Sequence variants of a minibinder against a TNase-like domain-containing protein

The site on this TNase-like domain-containing protein consists of strands and loops in which aromatic and aliphatic side chains lie among polar and charged groups. A binder has to cover the nonpolar surface while compensating any polar group that it shields from water.

Target sequence: MYKYKAKAGKIIDGDTIDVVVDVGFKITVSQRIRLAGINTPETFRRKKNSEEYKRGIAAKNYLKKRLAENKNEITLETAKDPDLYGRYLGTIIVKDSNISLNDELLKKGHATVYKK

Starting sequence of the 72-residue minibinder: QSEAERQREEYKLALAEVLDMLDNGVEQTVIVDNGKGVPEAVARSRRDFLAVAQKASPDDRRQFFALYDEVQ

This is the structural model for those sequences.
């Protein structure tokens, strides 16, 4: 498991974001990271007036707000192996909190525990 | 440990993770600012990543590949 600094980029939904990793010397890498250990309601191809879509947007907005409050600066912990879908699982930590955003989403009721 | 040494250590950790992801087949978008443009490409392997990194300015390329050798 690696722990390193990154910046949040595009927020795909409440449990999936793009991050930008600086490897120095004006070289950067964009990666798609899934938040480890949680699930948020699905928004892709859902009716926008559905309860699932509304809850998914709320989770996404919470994540967006918390990242913005921290200038999109994160510490990222990633597993060495991808998930079954080729995505890397990560835990996202922001400076103003002593718990991960993964855990914040759970505590705020935006996410449920996801067992591998 | 100086600030420059801490920053270089952070770059090494990040590069190690990027390379590990590429070795496991995780696609990543690599972006280089070489002062003349901003070449970018989707990398599907270390080979793809290094090919984009070769487009860095001469000084940045030298320093990046020195870092890359340290990660090996």
């Amino acid at each position: 498991m690696y722990k390193y600094k990154a910046k949040a980029g595009k927020i795909i939904d409440g449990d999936t974001i793009d991050v930008v990793v600086d490897v120095g010397f004006k070289i950067t890498v964009s990666q798609r990271i899934r938040l480890a250990g949680i699930n948020t309601p699905e928004t892709f191809r859902r009716k926008k007036n559905s309860e699932e879509y509304k809850r998914g947007i709320a989770a996404k907005n919470y994540l967006k707000k918390r990242l913005a409050e921290n200038k999109n600066e994160i510490t990222l912990e990633t597993a060495k192996d991808p998930d079954l879908y080729g995505r890397y699982l990560g835990t996202i930590i922001v400076k103003d909190s002593n718990i991960s955003l993964n855990d914040e989403l759970l505590k705020k009721g935006h996410a449920t525990v996801y067992k591998k | 440990q100086s600030e420059a040494e801490r920053q270089r250590e952070e770059y090494k950790l990040a590069l190690a993770e990027v390379l590990d992801m590429l070795d496991n087949g995780v696609e990543q978008t690599v972006i280089v600012d070489n002062g003349k443009g901003v070449p970018e490409a989707v990398a599907r392997s270390r080979r793809d990543f290094l090919a984009v990194a070769q487009k860095a300015s001469p000084d940045d390329r030298r320093q990046f590949f020195a870092l890359y050798d340290e990660v090996q």

The structures and binding effects described here, however plausible, are computed rather than measured. All mutations are in the binder, and each candidate is built from and compared with the best design so far.

Under D60Y, the interface is predicted to become far weaker. D60, in helix 3, lies against target F25, and with tyrosine there the binder cannot be placed reliably. The larger ring may not fit beside this target loop, but there are no dependable contacts to confirm that.

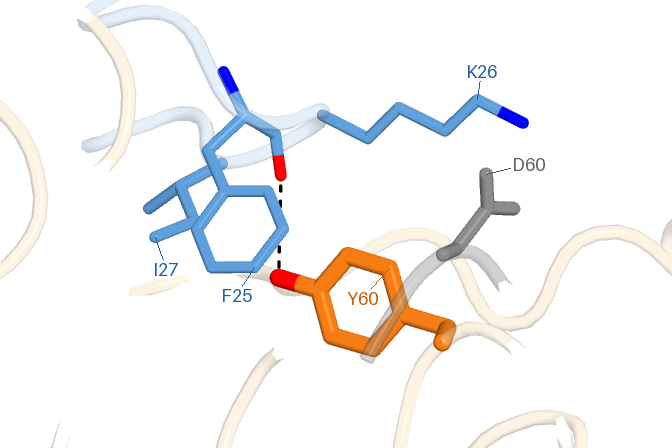
D60Y is shown with the old side chain in gray, the new one in orange and target F25, K26 and I27 in blue. The close-ups each come from a single predicted structure, whose polar contacts are dashed; the description keeps to bonds found in a majority of the models.

Modeling suggests that, upon I31V, the binder retains its affinity. Both residues join strand 1 to target T28 through a hydrogen bond between backbones, which a slightly shorter side chain need not disturb.

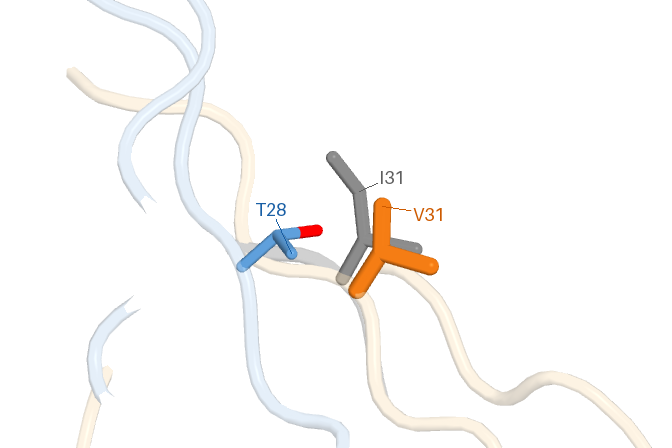
I31V is shown beside target T28.

The D60E+F64D candidate, built from the unchanged start, is predicted to be the weaker binder. E60 makes no lasting contact with the target, and D64 keeps the phenylalanine's contact with target F25 but not with I27. Binder N24, V32 and F49 also lose contacts. A carboxylate probably suits this nonpolar patch poorly, although neither mutation is tested alone.

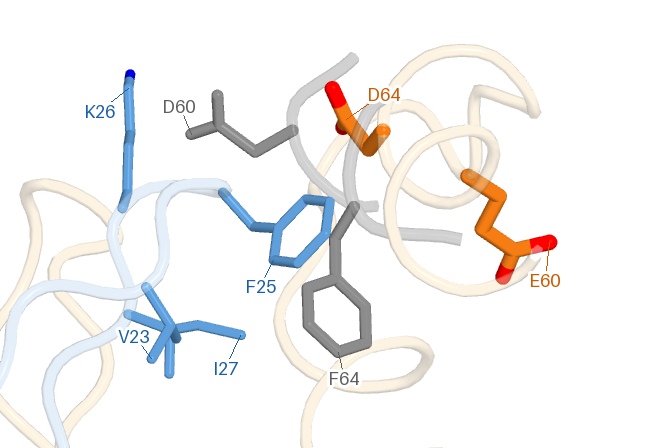
D60E+F64D is shown with target V23, F25, K26 and I27.

Once T29N+Q63M is introduced, computed binding is neither tighter nor weaker. N29 preserves the strand's backbone bond to target S30, and M63, like the glutamine, rests on target F25. Binder N24 loses its contacts with target P82 and Y88 at no evident net cost.

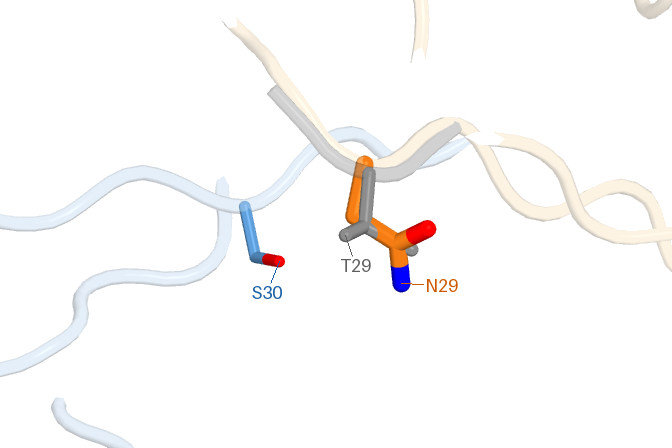
T29N is shown beside target S30.

Under F49N, the interface is expected to become far weaker. F49 extends from helix 2 onto target I27 and V29, whereas the asparagine variant yields no trustworthy bound arrangement. A small amide presumably cannot replace the ring on these aliphatic side chains, and the binder's own core may also suffer.

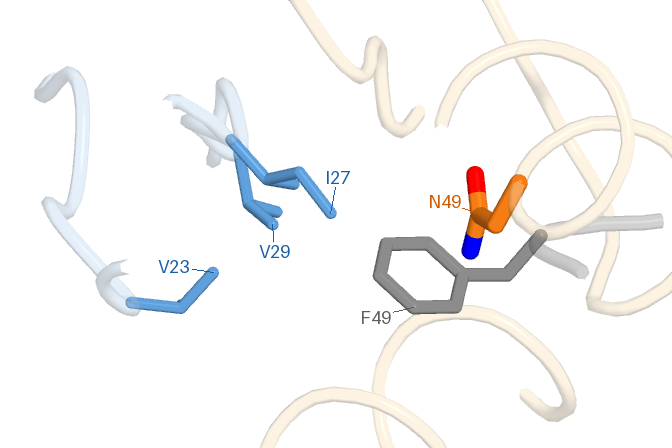
F49N is shown with target V23, I27 and V29.

Modeling suggests that, upon I31M+V32E, affinity stays about the same. M31 maintains the backbone bond to target T28, and E32, in the following loop, takes over the valine's contact with target I27. Its charged tip may remain in water.

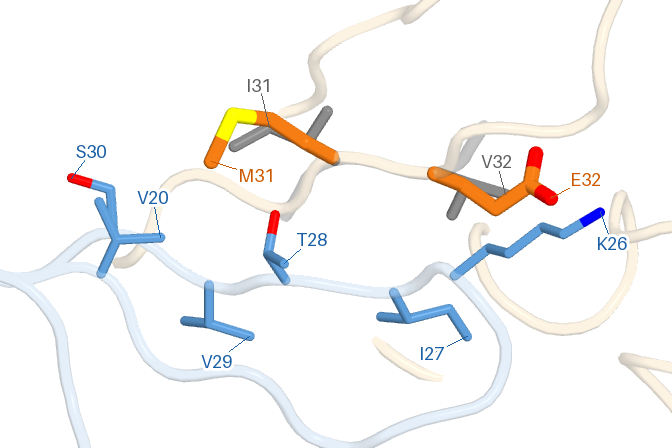
I31M+V32E is shown with target V20 and K26 through S30.

The N24V+T29N candidate is predicted to be neither stronger nor weaker. V24, in helix 1, still meets target P82 but cannot form the asparagine's hydrogen bond to target Y88, which again appears dispensable. N29 remains paired with the backbone of target S30.

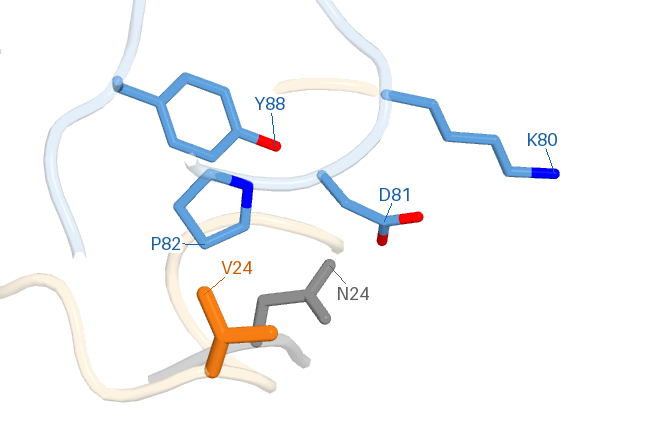
N24V is shown with target K80, D81, P82 and Y88.

Once E17W is introduced, the binder is expected to hold about as tightly as before. E17, in helix 1, touches target Y2 and Y4 and hydrogen bonds to T78. The tryptophan spreads over target Y4, Q31, I33, L76, T78 and Y88, but binder E10 loses its packing against target K5, and binder Q28 its hydrogen bond to target Q31. Gains and losses may cancel.

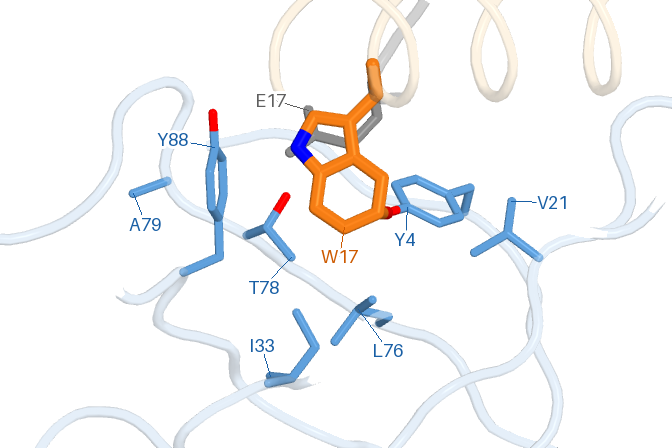
E17W is shown with target Y4, I33, L76, T78 and Y88.

Under Y11N+M21Q, the modeled interface becomes stronger, and this candidate replaces the start as the best design so far. Both positions lie in helix 1. N11 keeps the tyrosine's contacts with target V23 and G24 and adds a hydrogen bond to the backbone of target D22. Where M21 only leaned on target Q31 and Y88, Q21 hydrogen bonds to both and to target Y4, and also touches target Y2. Binder N24 loses its contacts with target P82 and Y88. The amides plausibly satisfy polar target groups, but this comparison cannot divide the credit.

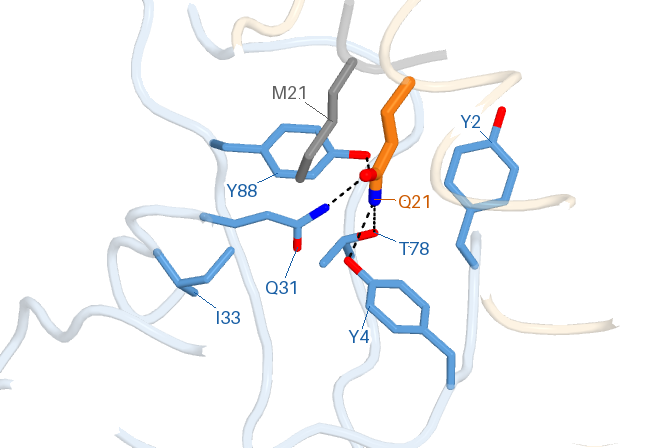
M21Q is shown with target Y2, Y4, Q31 and Y88.

Modeling suggests that, upon E17A, the binder gains affinity, and the mutation is carried forward. Alanine touches target Y2 and Y4 as the glutamate did. Binder F49 gains contact with target I27, while binder N11 loses its bond to the target backbone. A methyl group may serve because it brings neither glutamate's charge nor tryptophan's bulk against the rings.

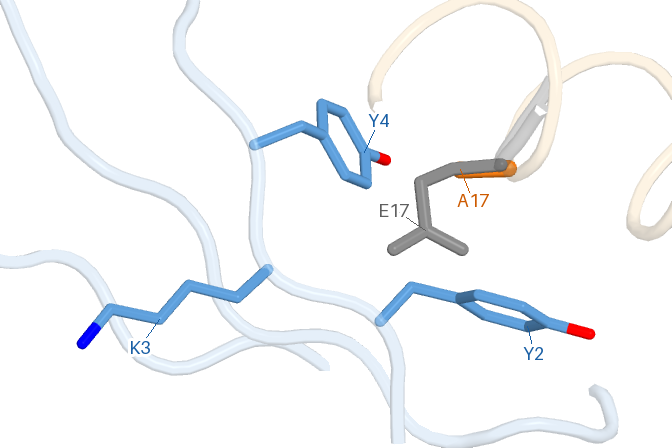
E17A is shown with target Y2, K3 and Y4.

The D20L candidate, built from this design, is predicted to be the weaker binder. D20, in helix 1, both touches and hydrogen bonds to target Y2. Leucine contacts target Y2 and K80 but cannot form that bond. The loss may outweigh the added contacts, including those that binder N24 recovers with target P82 and Y88.

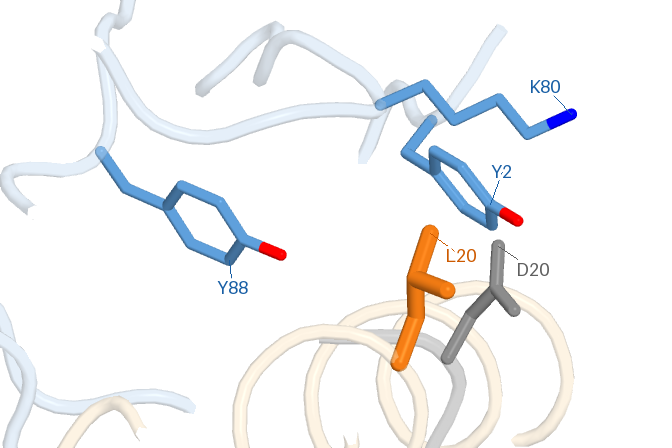
D20L is shown with target Y2, K80 and Y88.

Once Q28F+D33P is introduced, the binder is computed to become tighter, making this the best design so far. In strand 1, F28 trades the glutamine's hydrogen bond to target Q31 for packing across target V29 and Q31. P33, in the loop, only grazes target K26, with which D33 shared a backbone bond. Binder N11 now bonds to both backbone and side chain of target D22, while binder Q21 gives up its bond to target Q31. The ring may bury more nonpolar surface and the proline may stiffen the loop, but their effects are not separated.

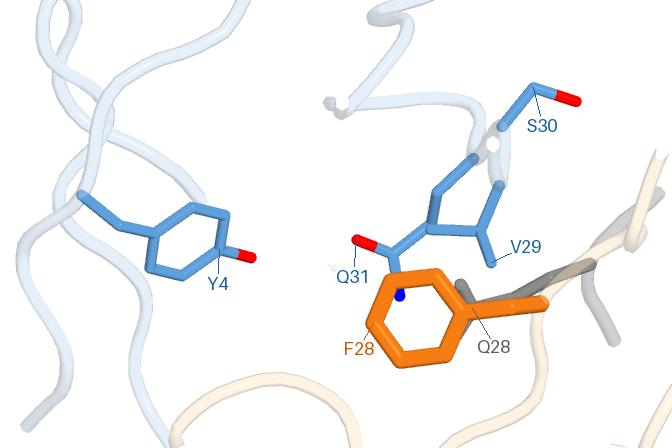
Q28F is shown with target Y4, V29, S30 and Q31.

Under L67V, the predicted interface becomes neither stronger nor weaker. The shorter side chain in helix 3 still reaches target F25, which apparently suffices even though binder N11 loses its hydrogen bonds to target D22.

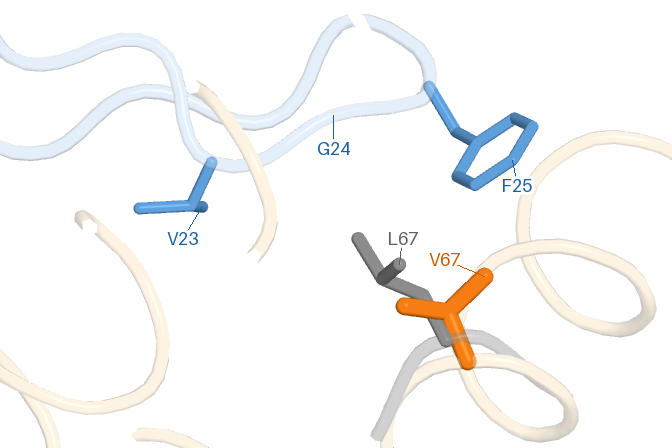
L67V is shown with target V23, G24 and F25.

Modeling suggests that, upon Q21M, the binder loses affinity. Q21 now hydrogen bonds to target Y4 and T78, whereas the restored methionine merely rests against target Y2 and Y4. This reversal isolates position 21 and, since the side chains are similar in size, points to the amide's hydrogen bonds as the advantage.

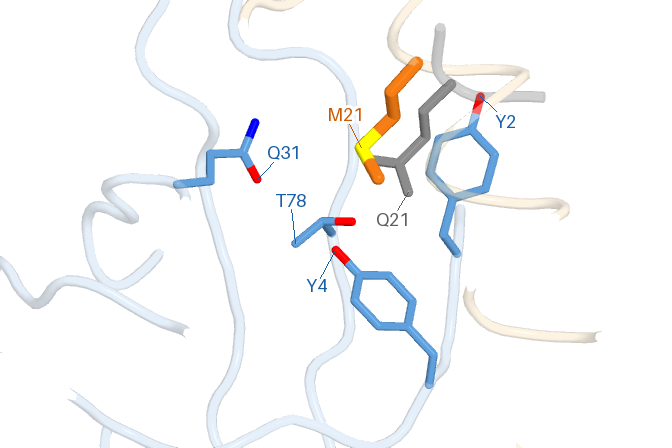
Q21M is shown with target Y2, Y4, Q31 and T78.

The Q63D candidate is expected to bind about as well as the best design so far. Aspartate keeps the contact with target F25, suggesting that this position is exposed enough to accept a charge.

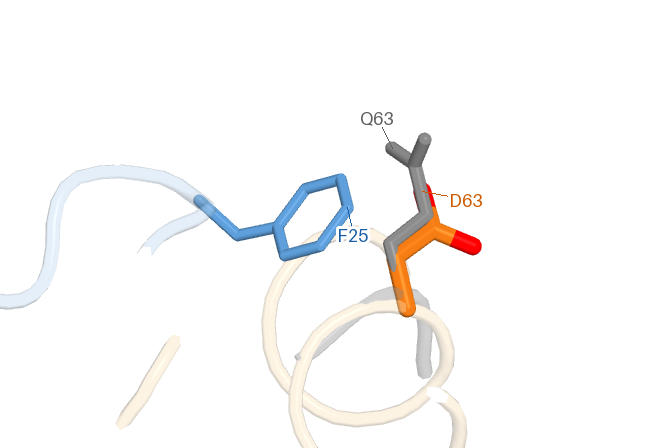
Q63D is shown beside target F25.

Once Q63Y is introduced, predicted binding becomes weaker. Tyrosine also meets target F25, but binder D60 loses its contact with that ring, and binder N11 its bonds to target D22. Because methionine and aspartate are tolerated here, crowding by the bulkier side chain is a plausible cause.

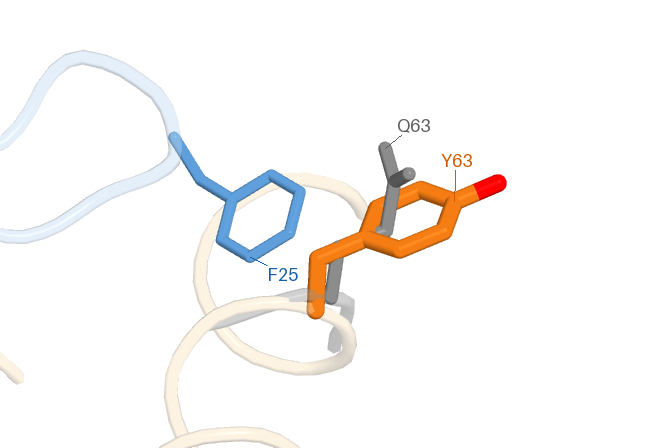
Q63Y is shown beside target F25.

Under V30K+I31F, the interface is computed to become far weaker. Binder V30 sits against target V29, whereas K30 only skims target T28, V29 and S30. F31 touches target V29 but lacks the backbone bond to target T28, and binder E10 and N11 also lose contacts. The strand pairing seems disrupted, whether by the charge, the ring or both.

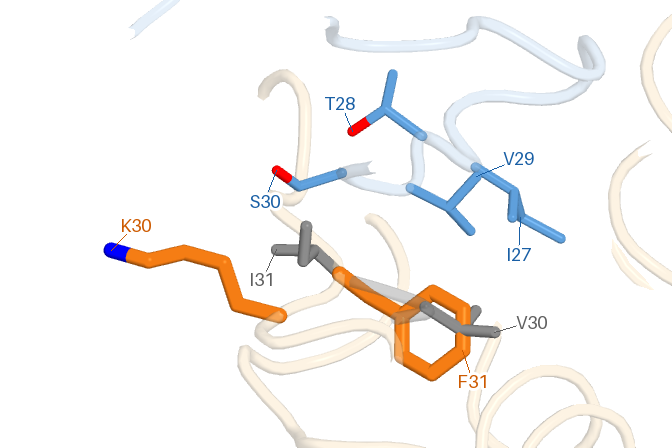
V30K+I31F is shown with target I27, T28, V29 and S30.

The best design overall carries Y11N+E17A+M21Q+Q28F+D33P. It is predicted to bind far better than the start, and its interface is modeled with confidence.

Final sequence: QSEAERQREENKLALAAVLDQLDNGVEFTVIVPNGKGVPEAVARSRRDFLAVAQKASPDDRRQFFALYDEVQ

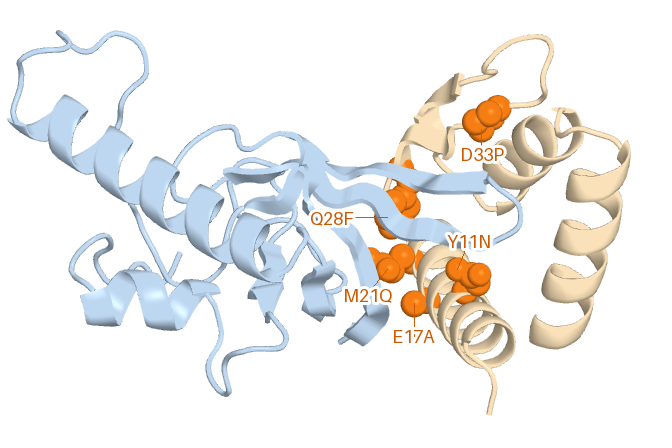
The final complex is shown with the target in pale blue, the binder in pale orange and the side chains that differ from the start as orange spheres.

The predictions favor a binder whose strand pairs with target S30 and T28 through the backbone at positions 29 and 31, where moderate side-chain changes are tolerated. Around this pairing, nonpolar binder residues cover target V23, F25, I27 and V29. F49 has the clearest support, while the evidence for F28, V30 and F64 comes from paired mutations. Toward target Y2, Y4 and T78, the models prefer a small, uncharged residue at binder position 17 and hydrogen-bonding side chains at 20 and 21, namely aspartate and glutamine. Binder N11 and P33 accompany predicted gains but are not tested alone. The predictions argue against bulky rings at binder positions 60 and 63, nonpolar replacements at 20 and 21, polar or charged residues in the nonpolar cover, and changes that break the strand pairing at position 31.